Fitting an antibody Fv to a bacterial biotin/lipoyl attachment protein

The binder covers a target surface built mostly from beta strands, where an exposed tryptophan and a patch of aliphatic side chains lie among glutamates and lysines. Every structure and outcome described here is computed, and none has been tested in the laboratory.

The target sequence is: MATTEVTSEVIGSVWKVEKAAGDALAEGDLIMILESMKMEIPVEAPVAGTLSELKVAPEDSVEEDQVLCLIES

The starting Fv is: VH: QVQLQQSGTELKKPGASVKISCKATGYNFRLSYMEWIKQRPGHGLEWIGEIFVYNGKTNYNENFKGKATFTANTSSNTVYMQLSSLTSEDSAVYYCARQGPPGTLDYWGQGTLVTVSA VL: DIVMTQSQKFMSTSVGDRVSVTCKASQNIRNKLAWYQEKPGQSPKTLIYSATSRYSGVPDRFTGSASGTDFTLTITNVQSEDLAEYFCQQYYSGTLTFGGGTKLEIK

Predicted structure:
Amino acid sequence: MATTEVTSEVIGSVWKVEKAAGDALAEGDLIMILESMKMEIPVEAPVAGTLSELKVAPEDSVEEDQVLCLIES
Amino acid sequence: QVQLQQSGTELKKPGASVKISCKATGYNFRLSYMEWIKQRPGHGLEWIGEIFVYNGKTNYNENFKGKATFTANTSSNTVYMQLSSLTSEDSAVYYCARQGPPGTLDYWGQGTLVTVSA
Amino acid sequence: DIVMTQSQKFMSTSVGDRVSVTCKASQNIRNKLAWYQEKPGQSPKTLIYSATSRYSGVPDRFTGSASGTDFTLTITNVQSEDLAEYFCQQYYSGTLTFGGGTKLEIK
């Protein structure tokens, strides 16, 4: 099992979370949408696997490079 | 320019169906939650449901399950709502509206009048 | 479903006045409330989000406030172009619901 950290590329907030812990992911699947400067920023799975942990919830603030979730593959 | 352009007025008989289009221009359609709202004369606004354009996922108000069906065509930046088994209760103005951060309906179509009469 | 109640269906005021439109939620909605303005012949436009925040381009004379489940849109220095119907709407639950609307007449 390899653990992949999915990080934020922006300073902003979590707008929508589209997956839950335990969900199966294909590469490219949308996990969540961030908002930064009124723009929607998609967070997509970089690898296939299982979403093992969400570290953020809707309305949470996020910083650049903050770990948002973990994928086990 | 951001615009939601809806199809024109529909005159229908009871029992028919109607399909209303909502074409989006001037922004990133892919990450849109598109909402559908009903407004009857003398009544307020009633949420019918939504479609997440990215993956086609739909969420319907329980009162409209079986009545309304949403689809999207991402190559034409258009969402559709079909209303089935029309009755006079379905006579209304129907809006599409885009939900944007933080969750409000920040762009609205011009509305489509549907009239159902014998 | 979360019921949004606007008990005032009609309000009449004059240019320069102050008017308040009220909206009550049937449960706590954590201030996930929007106010919309629908002018005659036009689609609704967003005025307020998160109960108190003005949307971009909205004049300062529009102010949103909240106390528990009671929400208020206040318009100061009312202008003739404020002739419209005003709706509150909650976006806390997965089922969006609107208030019944308040028509504001000027003069």
């Amino acid at each position: 099992m390899a653990t992949t950290e999915v990080t934020s590329e922006v300073i902003g907030s979590v707008w929508k979370v589209e997956k839950a812990a335990g969900d199966a992911l294909a590469e490219g699947d949308l996990i969540m949408i961030l908002e930064s400067m009124k723009m929607e920023i998609p967070v997509e799975a970089p690898v296939a696997g299982t979403l093992s942990e969400l570290k953020v919830a809707p309305e949470d603030s996020v910083e650049e490079d903050q770990v948002l979730c973990l994928i086990e593959s | 320019q951001v615009q939601l352009q809806q199809s024109g007025t529909e005159l229908k008989k009871p029992g028919a169906s109607v399909k209303i289009s909502c074409k989006a221009t001037g922004y990133n359609f892919r990450l849109s939650y598109m909402e559908w709202i009903k407004q009857r004369p003398g009544h307020g606004l009633e949420w019918i449901g939504e479609i997440f354009v990215y993956n086609g996922k739909t969420n319907y108000n329980e009162n409209f399950k079986g009545k309304a069906t949403f689809t999207a065509n991402t190559s034409s930046n258009t969402v559709y709502m079909q209303l089935s088994s029309l009755t006079s209760e379905d006579s209304a103005v129907y809006y599409c509206a885009r939900q944007g951060p933080p969750g409000t309906l920040d762009y609205w179509g011009q509305g489509t009048l549907v009239t159902v009469s014998a | 479903d979360i019921v949004m109640t606007q008990s005032q269906k009609f309000m009449s005021t004059s240019v320069g006045d102050r008017v308040s439109v009220t909206c009550k939620a049937s449960q706590n909605i954590r201030n996930k409330l929007a106010w919309y303005q629908e002018k005659p012949g036009q689609s609704p436009k967003t005025l307020i989000y998160s109960a108190t925040s003005r949307y971009s381009g909205v004049p300062d004379r529009f102010t949103g406030s909240a106390s528990g489940t009671d929400f208020t849109l206040t318009i100061t220095n009312v202008q003739s172009e404020d002739l419209a119907e005003y709706f509150c709407q909650q976006y806390y639950s997965g089922t969006l619901t609107f208030g019944g609307g308040t028509k504001l007449e000027i003069k």

Numbering runs sequentially along each chain. Binder residues are marked heavy or light, and all others belong to the target. Each variant is built on the running best, initially the starting Fv, and compared with it.

With light Lys32→Arg in CDR-L1, engagement with the target likely remains steady. Both side chains form a salt bridge with target Glu59. Arginine also lies against that glutamate, but the extra contact seems to add little, and lysine stays.

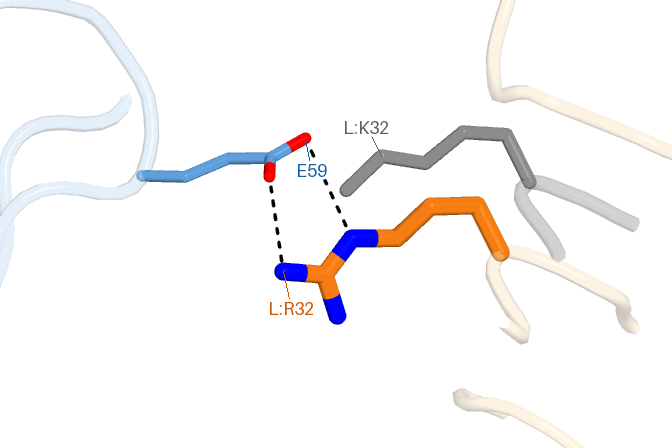
Light Lys32→Arg beside target Glu59, with the old side chain gray, the new one orange and target residues blue. These views use one predicted model apiece and draw its polar contacts as dashes; the text goes by what most predictions agree on, which may be fewer bonds.

Given the framework swap light Tyr49→Asp, the binder is predicted to bind more strongly. The tyrosine's hydrogen bond to target Lys38 becomes a salt bridge, and a full negative charge is probably the better partner for the lysine's ammonium group. This variant becomes the running best.

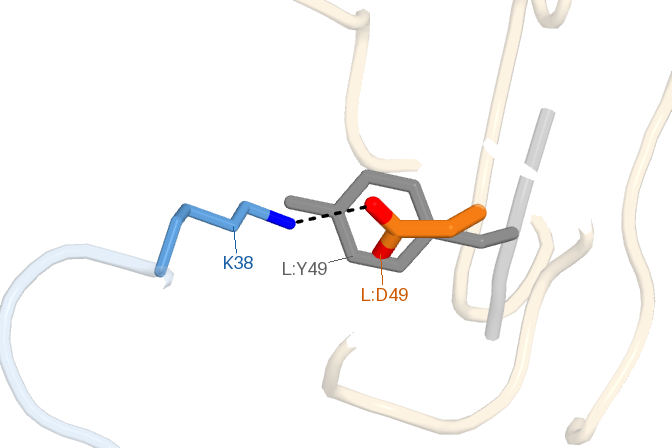
Light Tyr49→Asp with target Lys38.

Next comes heavy Pro101→Gly in CDR-H3, and the result is a far looser binder in the model. The proline rests against target Trp15, Glu35 and Glu40, whereas the glycine variant cannot be placed reliably. Glycine probably sacrifices both the ring's packing surface and its restraint on the backbone, so proline stays.

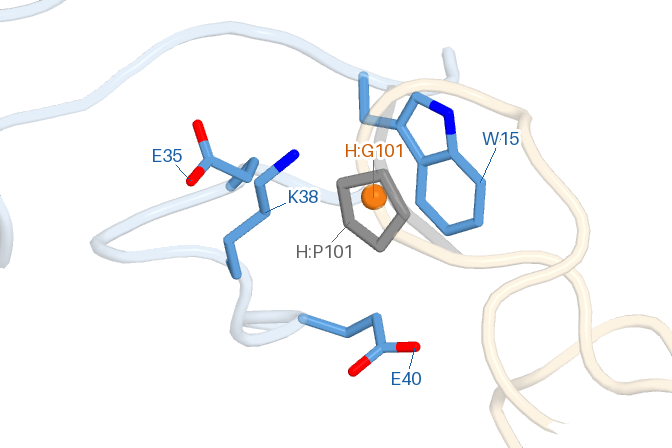
Heavy Pro101→Gly, laid onto the earlier design's pose, with target Trp15, Glu35, Lys38 and Glu40.

With heavy Gly100→Ile and Pro101→Thr in place, the binder plausibly binds far worse. The glycine only grazes target Trp15 and Glu40, while the proline packs against both. No dependable arrangement of the complex emerges. Losing proline could suffice, but the two swaps cannot be separated, and both are dropped.

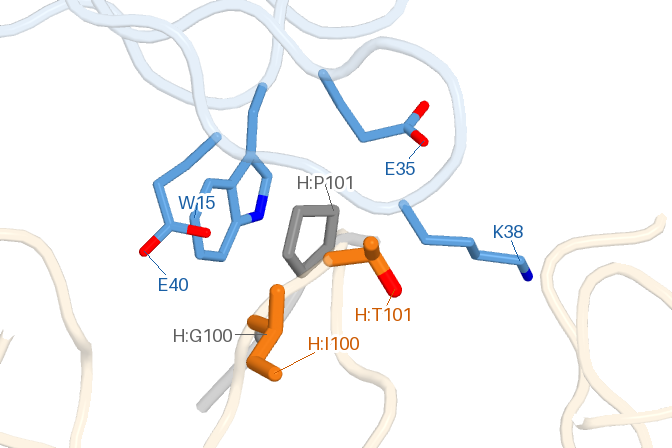
Heavy Gly100→Ile and Pro101→Thr with target Trp15, Glu35, Lys38 and Glu40.

In simulations, light Lys32→Arg, now alongside light Asp49, binds about as favorably as the running best. Arginine again preserves the salt bridge to target Glu59 and adds some packing. The shared positive charge appears to serve equally well, and lysine is retained.

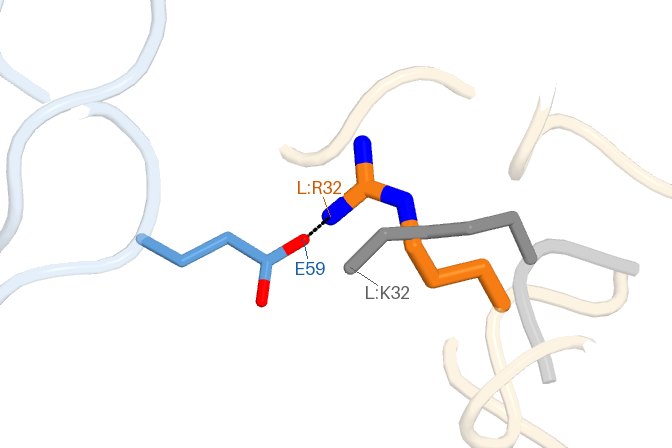
Light Lys32→Arg with target Glu59.

A variant combining heavy Tyr33→Phe and Gly103→Tyr with light Lys32→Tyr and Ser93→Gly falls below the running best in predicted binding. In CDR-H1, heavy Phe33 packs against target Trp15 and Lys16 but lacks the hydroxyl that bonded to Glu18. Heavy Tyr103 contacts the same tryptophan and lysine and hydrogen-bonds to the Trp15 backbone. Light Tyr32 trades the Glu59 salt bridge for a hydrogen bond and packing, while light position 93 has no steady contact either way. The polar losses may outweigh the gains, though no single swap can be blamed. None is kept.

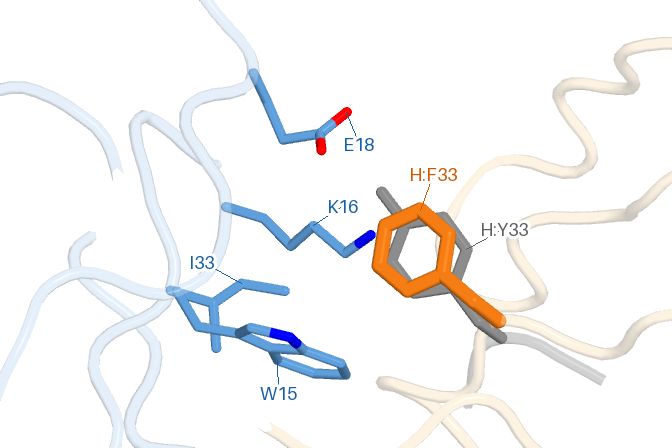
Heavy Tyr33→Phe with target Trp15, Lys16, Glu18 and Ile33.

With heavy Arg98→Tyr at the base of CDR-H3, engagement likely intensifies. A salt bridge to target Glu40 gives way to a hydrogen bond. Charge pairs carry a cost in shedding water, so a neutral, less flexible donor may suit this site better. The variant becomes the running best.

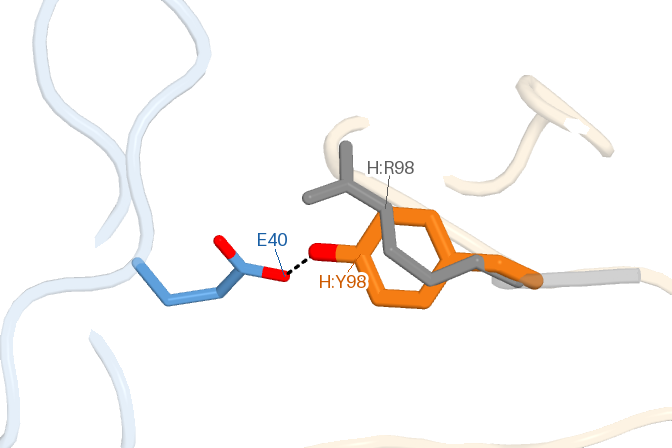
Heavy Arg98→Tyr with target Glu40.

If heavy Gly103→Arg is introduced, the binder is expected to bind less strongly. Glycine just brushes target Trp15, but arginine brings a positive charge close to Lys16, and the salt bridge from light Arg30 to Glu59 disappears. Repulsion is a plausible cause, and glycine stays.

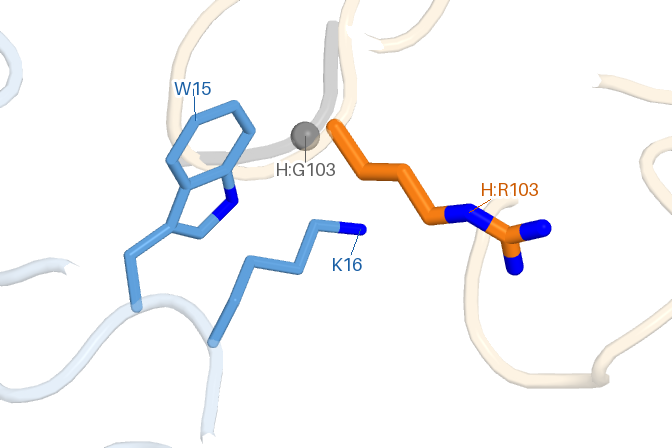
Heavy Gly103→Arg with target Trp15 and Lys16.

Heavy Phe52→Trp in CDR-H2 gives a looser predicted binder than the running best. Phenylalanine lies across target Glu18, Leu30 and Ile33, while tryptophan misses Ile33. The larger ring apparently fits this patch less well and is set aside.

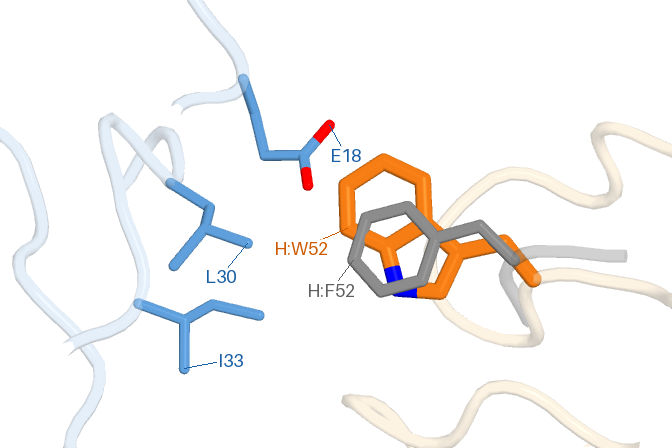
Heavy Phe52→Trp with target Glu18, Leu30 and Ile33.

With heavy Val53→Ile and light Lys32→Arg together, the binder plausibly binds far better. Heavy position 53 has no steady target contact before or after, and light position 32 keeps its packing and salt bridge with Glu59. Elsewhere, heavy Tyr27 gains packing against target Glu40 and heavy Pro101 against Met39, while heavy Tyr54 loses a hydrogen bond to the Leu30 backbone. A shift in seating may be responsible, since the swapped residues' own contacts do not explain the gain. Arginine alone was neutral in earlier backgrounds, but isoleucine is untested alone, so credit goes to the pair, which enters the running best.

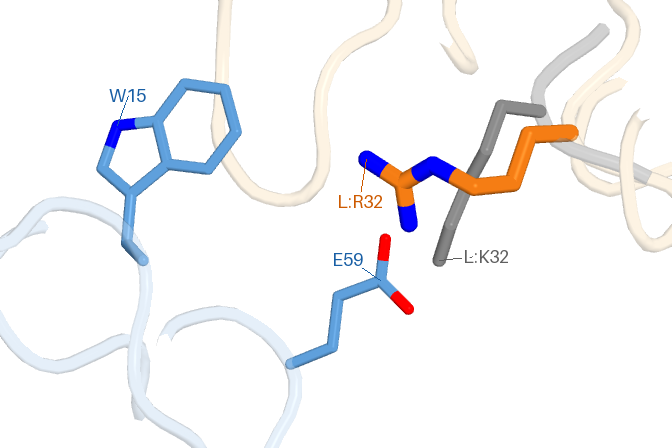
Light Lys32→Arg with target Trp15 and Glu59.

In the simulated complex, light Arg30→Asn in CDR-L1 binds about as favorably as the running best. A salt bridge to target Glu59 vanishes with no steady contact replacing it. That bridge may be dispensable because light Arg32 already pairs with the glutamate. The swap is not adopted.

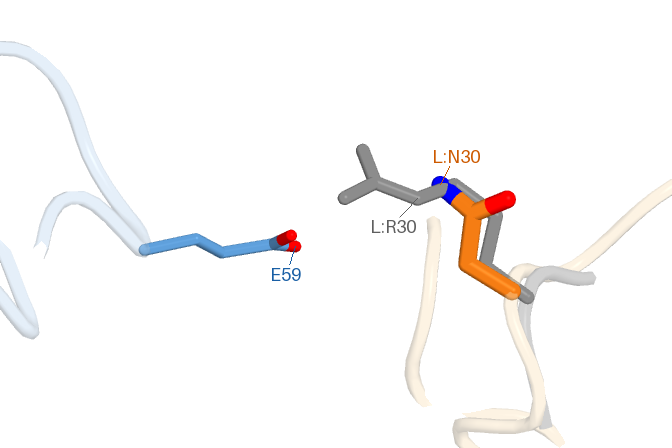
Light Arg30→Asn with target Glu59.

Against the running best, light Asn31→Asp comes out about level in predicted binding. Neither side chain makes lasting contact with the target, which probably explains the indifference, although light Arg32 loses its packing against Glu59. Asparagine stays.

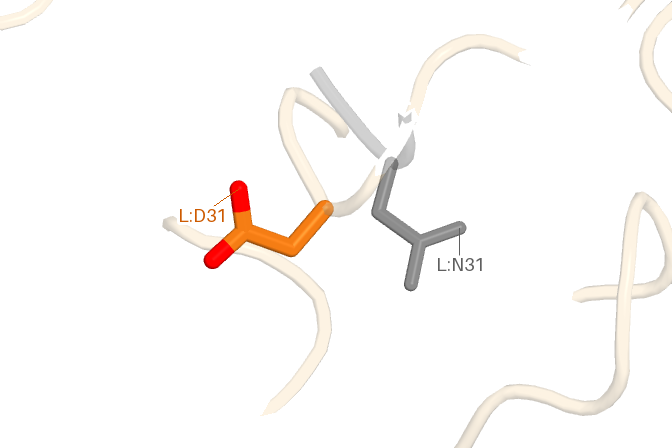
Light Asn31→Asp, with no target residue close enough to be drawn.

With heavy Tyr33→Gly, Tyr54→Asn, Pro101→Val and Pro102→Met, engagement likely fades sharply. These swaps remove the tyrosine that contacts target Lys16 and Glu18, the tyrosine covering Leu30, the proline nestled among Trp15, Glu35, Lys38, Met39 and Glu40, and a proline that skims Trp15. The model finds no trustworthy pose. The damage cannot be apportioned, and all four are discarded.

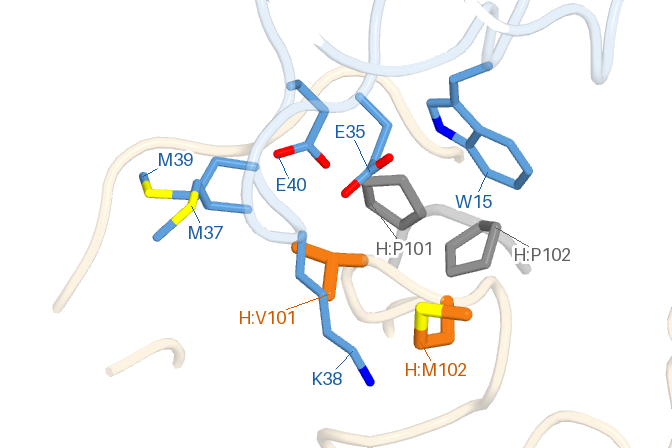
Heavy Pro101→Val and Pro102→Met, laid onto the earlier design's pose, with target Trp15, Glu35, Met37, Lys38, Met39 and Glu40.

If heavy Tyr98→Arg restores the original residue, the binder is predicted to bind less strongly. Tyrosine here both hydrogen-bonds to target Glu40 and packs against it. Arginine recovers the salt bridge, and hydrogen bonds return from heavy Gln99 to Lys16 and from the heavy Pro102 backbone to Trp15. These apparently fail to make up for the aromatic ring, and tyrosine stays.

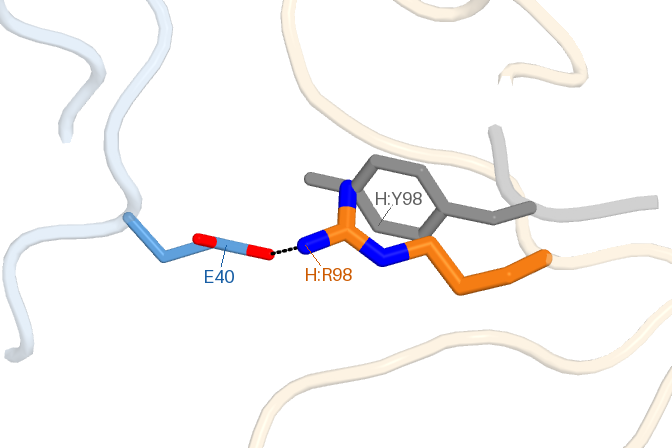
Heavy Tyr98→Arg with target Glu40.

Heavy Asp106→Thr combined with light Arg30→Asn, Tyr92→His and Gly94→Asp yields a tighter binder in the model. Light Asn30 replaces its salt bridge to target Glu59 with a hydrogen bond. In CDR-L3, light His92 adds another bond to Glu59, where tyrosine had no steady contact, and light Asp94 now grazes Lys16. Heavy position 106 remains without stable contact. Light Arg32 also gains a bond to the Glu59 backbone, while heavy Pro102 gains a backbone bond to Trp15 and packing against Glu35. The richer network around Glu59 may explain the improvement, but light Asn30 alone was neutral and the other swaps are not isolated. All four join the running best.

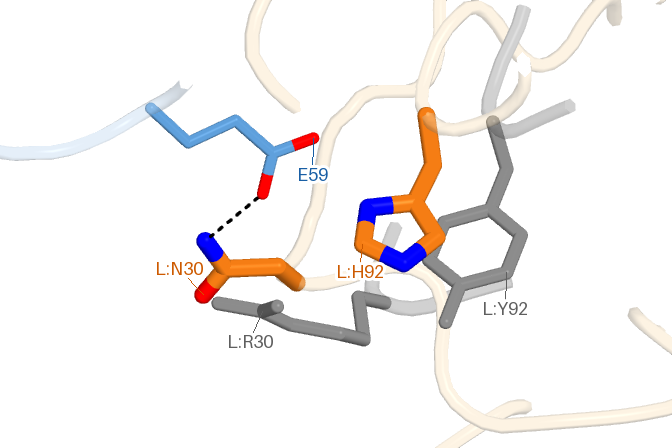
Light Arg30→Asn and Tyr92→His with target Glu59.

With light Tyr55→Asp in CDR-L2, the binder plausibly binds about the same. Tyrosine only skirts target Lys38, and aspartate makes no steady contact. Unlike light Asp49, this carboxylate seems poorly placed to pair with the lysine, and it is not kept.

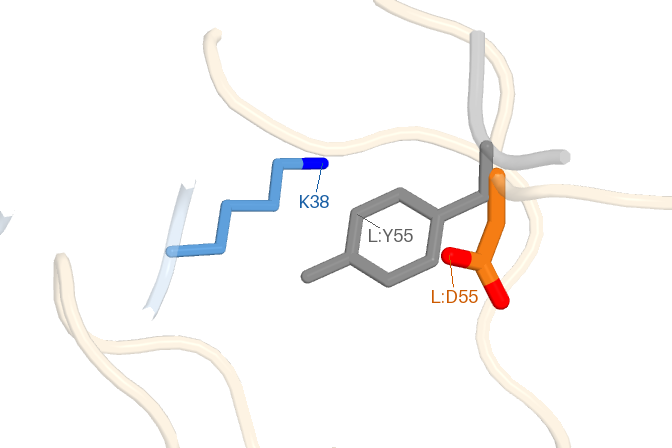
Light Tyr55→Asp with target Lys38.

In simulations, heavy Pro101→Ala binds far less favorably than the running best. Alanine still packs against target Trp15, Glu35 and Glu40 and adds a backbone hydrogen bond to Glu40. However, it loses Met39, and heavy Tyr27 loses both its hydrogen bond and its packing with Glu40. As with glycine, the proline ring's shape and rigidity seem hard to replace, so proline stays.

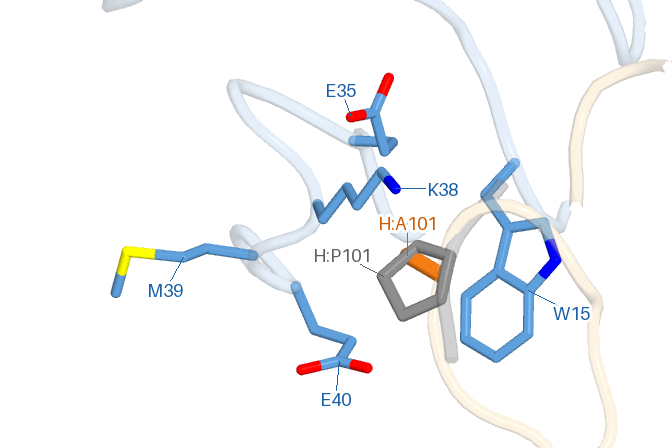
Heavy Pro101→Ala with target Trp15, Glu35, Lys38, Met39 and Glu40.

The best design overall carries heavy Val53→Ile, Arg98→Tyr and Asp106→Thr, with light Arg30→Asn, Lys32→Arg, Tyr49→Asp, Tyr92→His and Gly94→Asp. It is predicted to bind far better than the starting Fv, and its interface is modelled with confidence.

Its sequence is: VH: QVQLQQSGTELKKPGASVKISCKATGYNFRLSYMEWIKQRPGHGLEWIGEIFIYNGKTNYNENFKGKATFTANTSSNTVYMQLSSLTSEDSAVYYCAYQGPPGTLTYWGQGTLVTVSA VL: DIVMTQSQKFMSTSVGDRVSVTCKASQNINNRLAWYQEKPGQSPKTLIDSATSRYSGVPDRFTGSASGTDFTLTITNVQSEDLAEYFCQQYHSDTLTFGGGTKLEIK

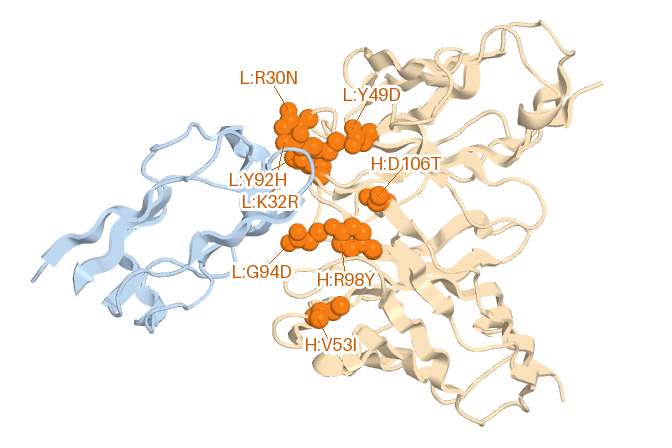
The whole final complex, with the target pale blue, the binder pale orange and side chains that differ from the start shown as orange spheres.

The predictions favor a proline at heavy position 101, seated against target Trp15, Glu35, Met39 and Glu40. Every variant lacking it fares far worse. Beside it, target Glu40 prefers tyrosine to arginine at heavy position 98, and also receives a hydrogen bond and packing from heavy Tyr27. The patch around target Leu30 and Ile33 suits phenylalanine at heavy position 52, accompanied by heavy Leu31 and Tyr54, while heavy Tyr33 bridges Trp15, Lys16 and Glu18.

Among the charged sites, the predictions favor aspartate at light position 49 for target Lys38. Target Glu59 takes a positive side chain at light position 32, joined in the best design by hydrogen bonds from light Asn30 and His92. That design also pairs heavy Arg30 with target Glu44 and heavy Lys57 with Glu18, though neither position is varied. The changes to avoid are replacing heavy Pro101, enlarging heavy Phe52 to tryptophan, and placing a positive charge near target Lys16 from heavy position 103. Acidic swaps that reach no partner bring no predicted benefit.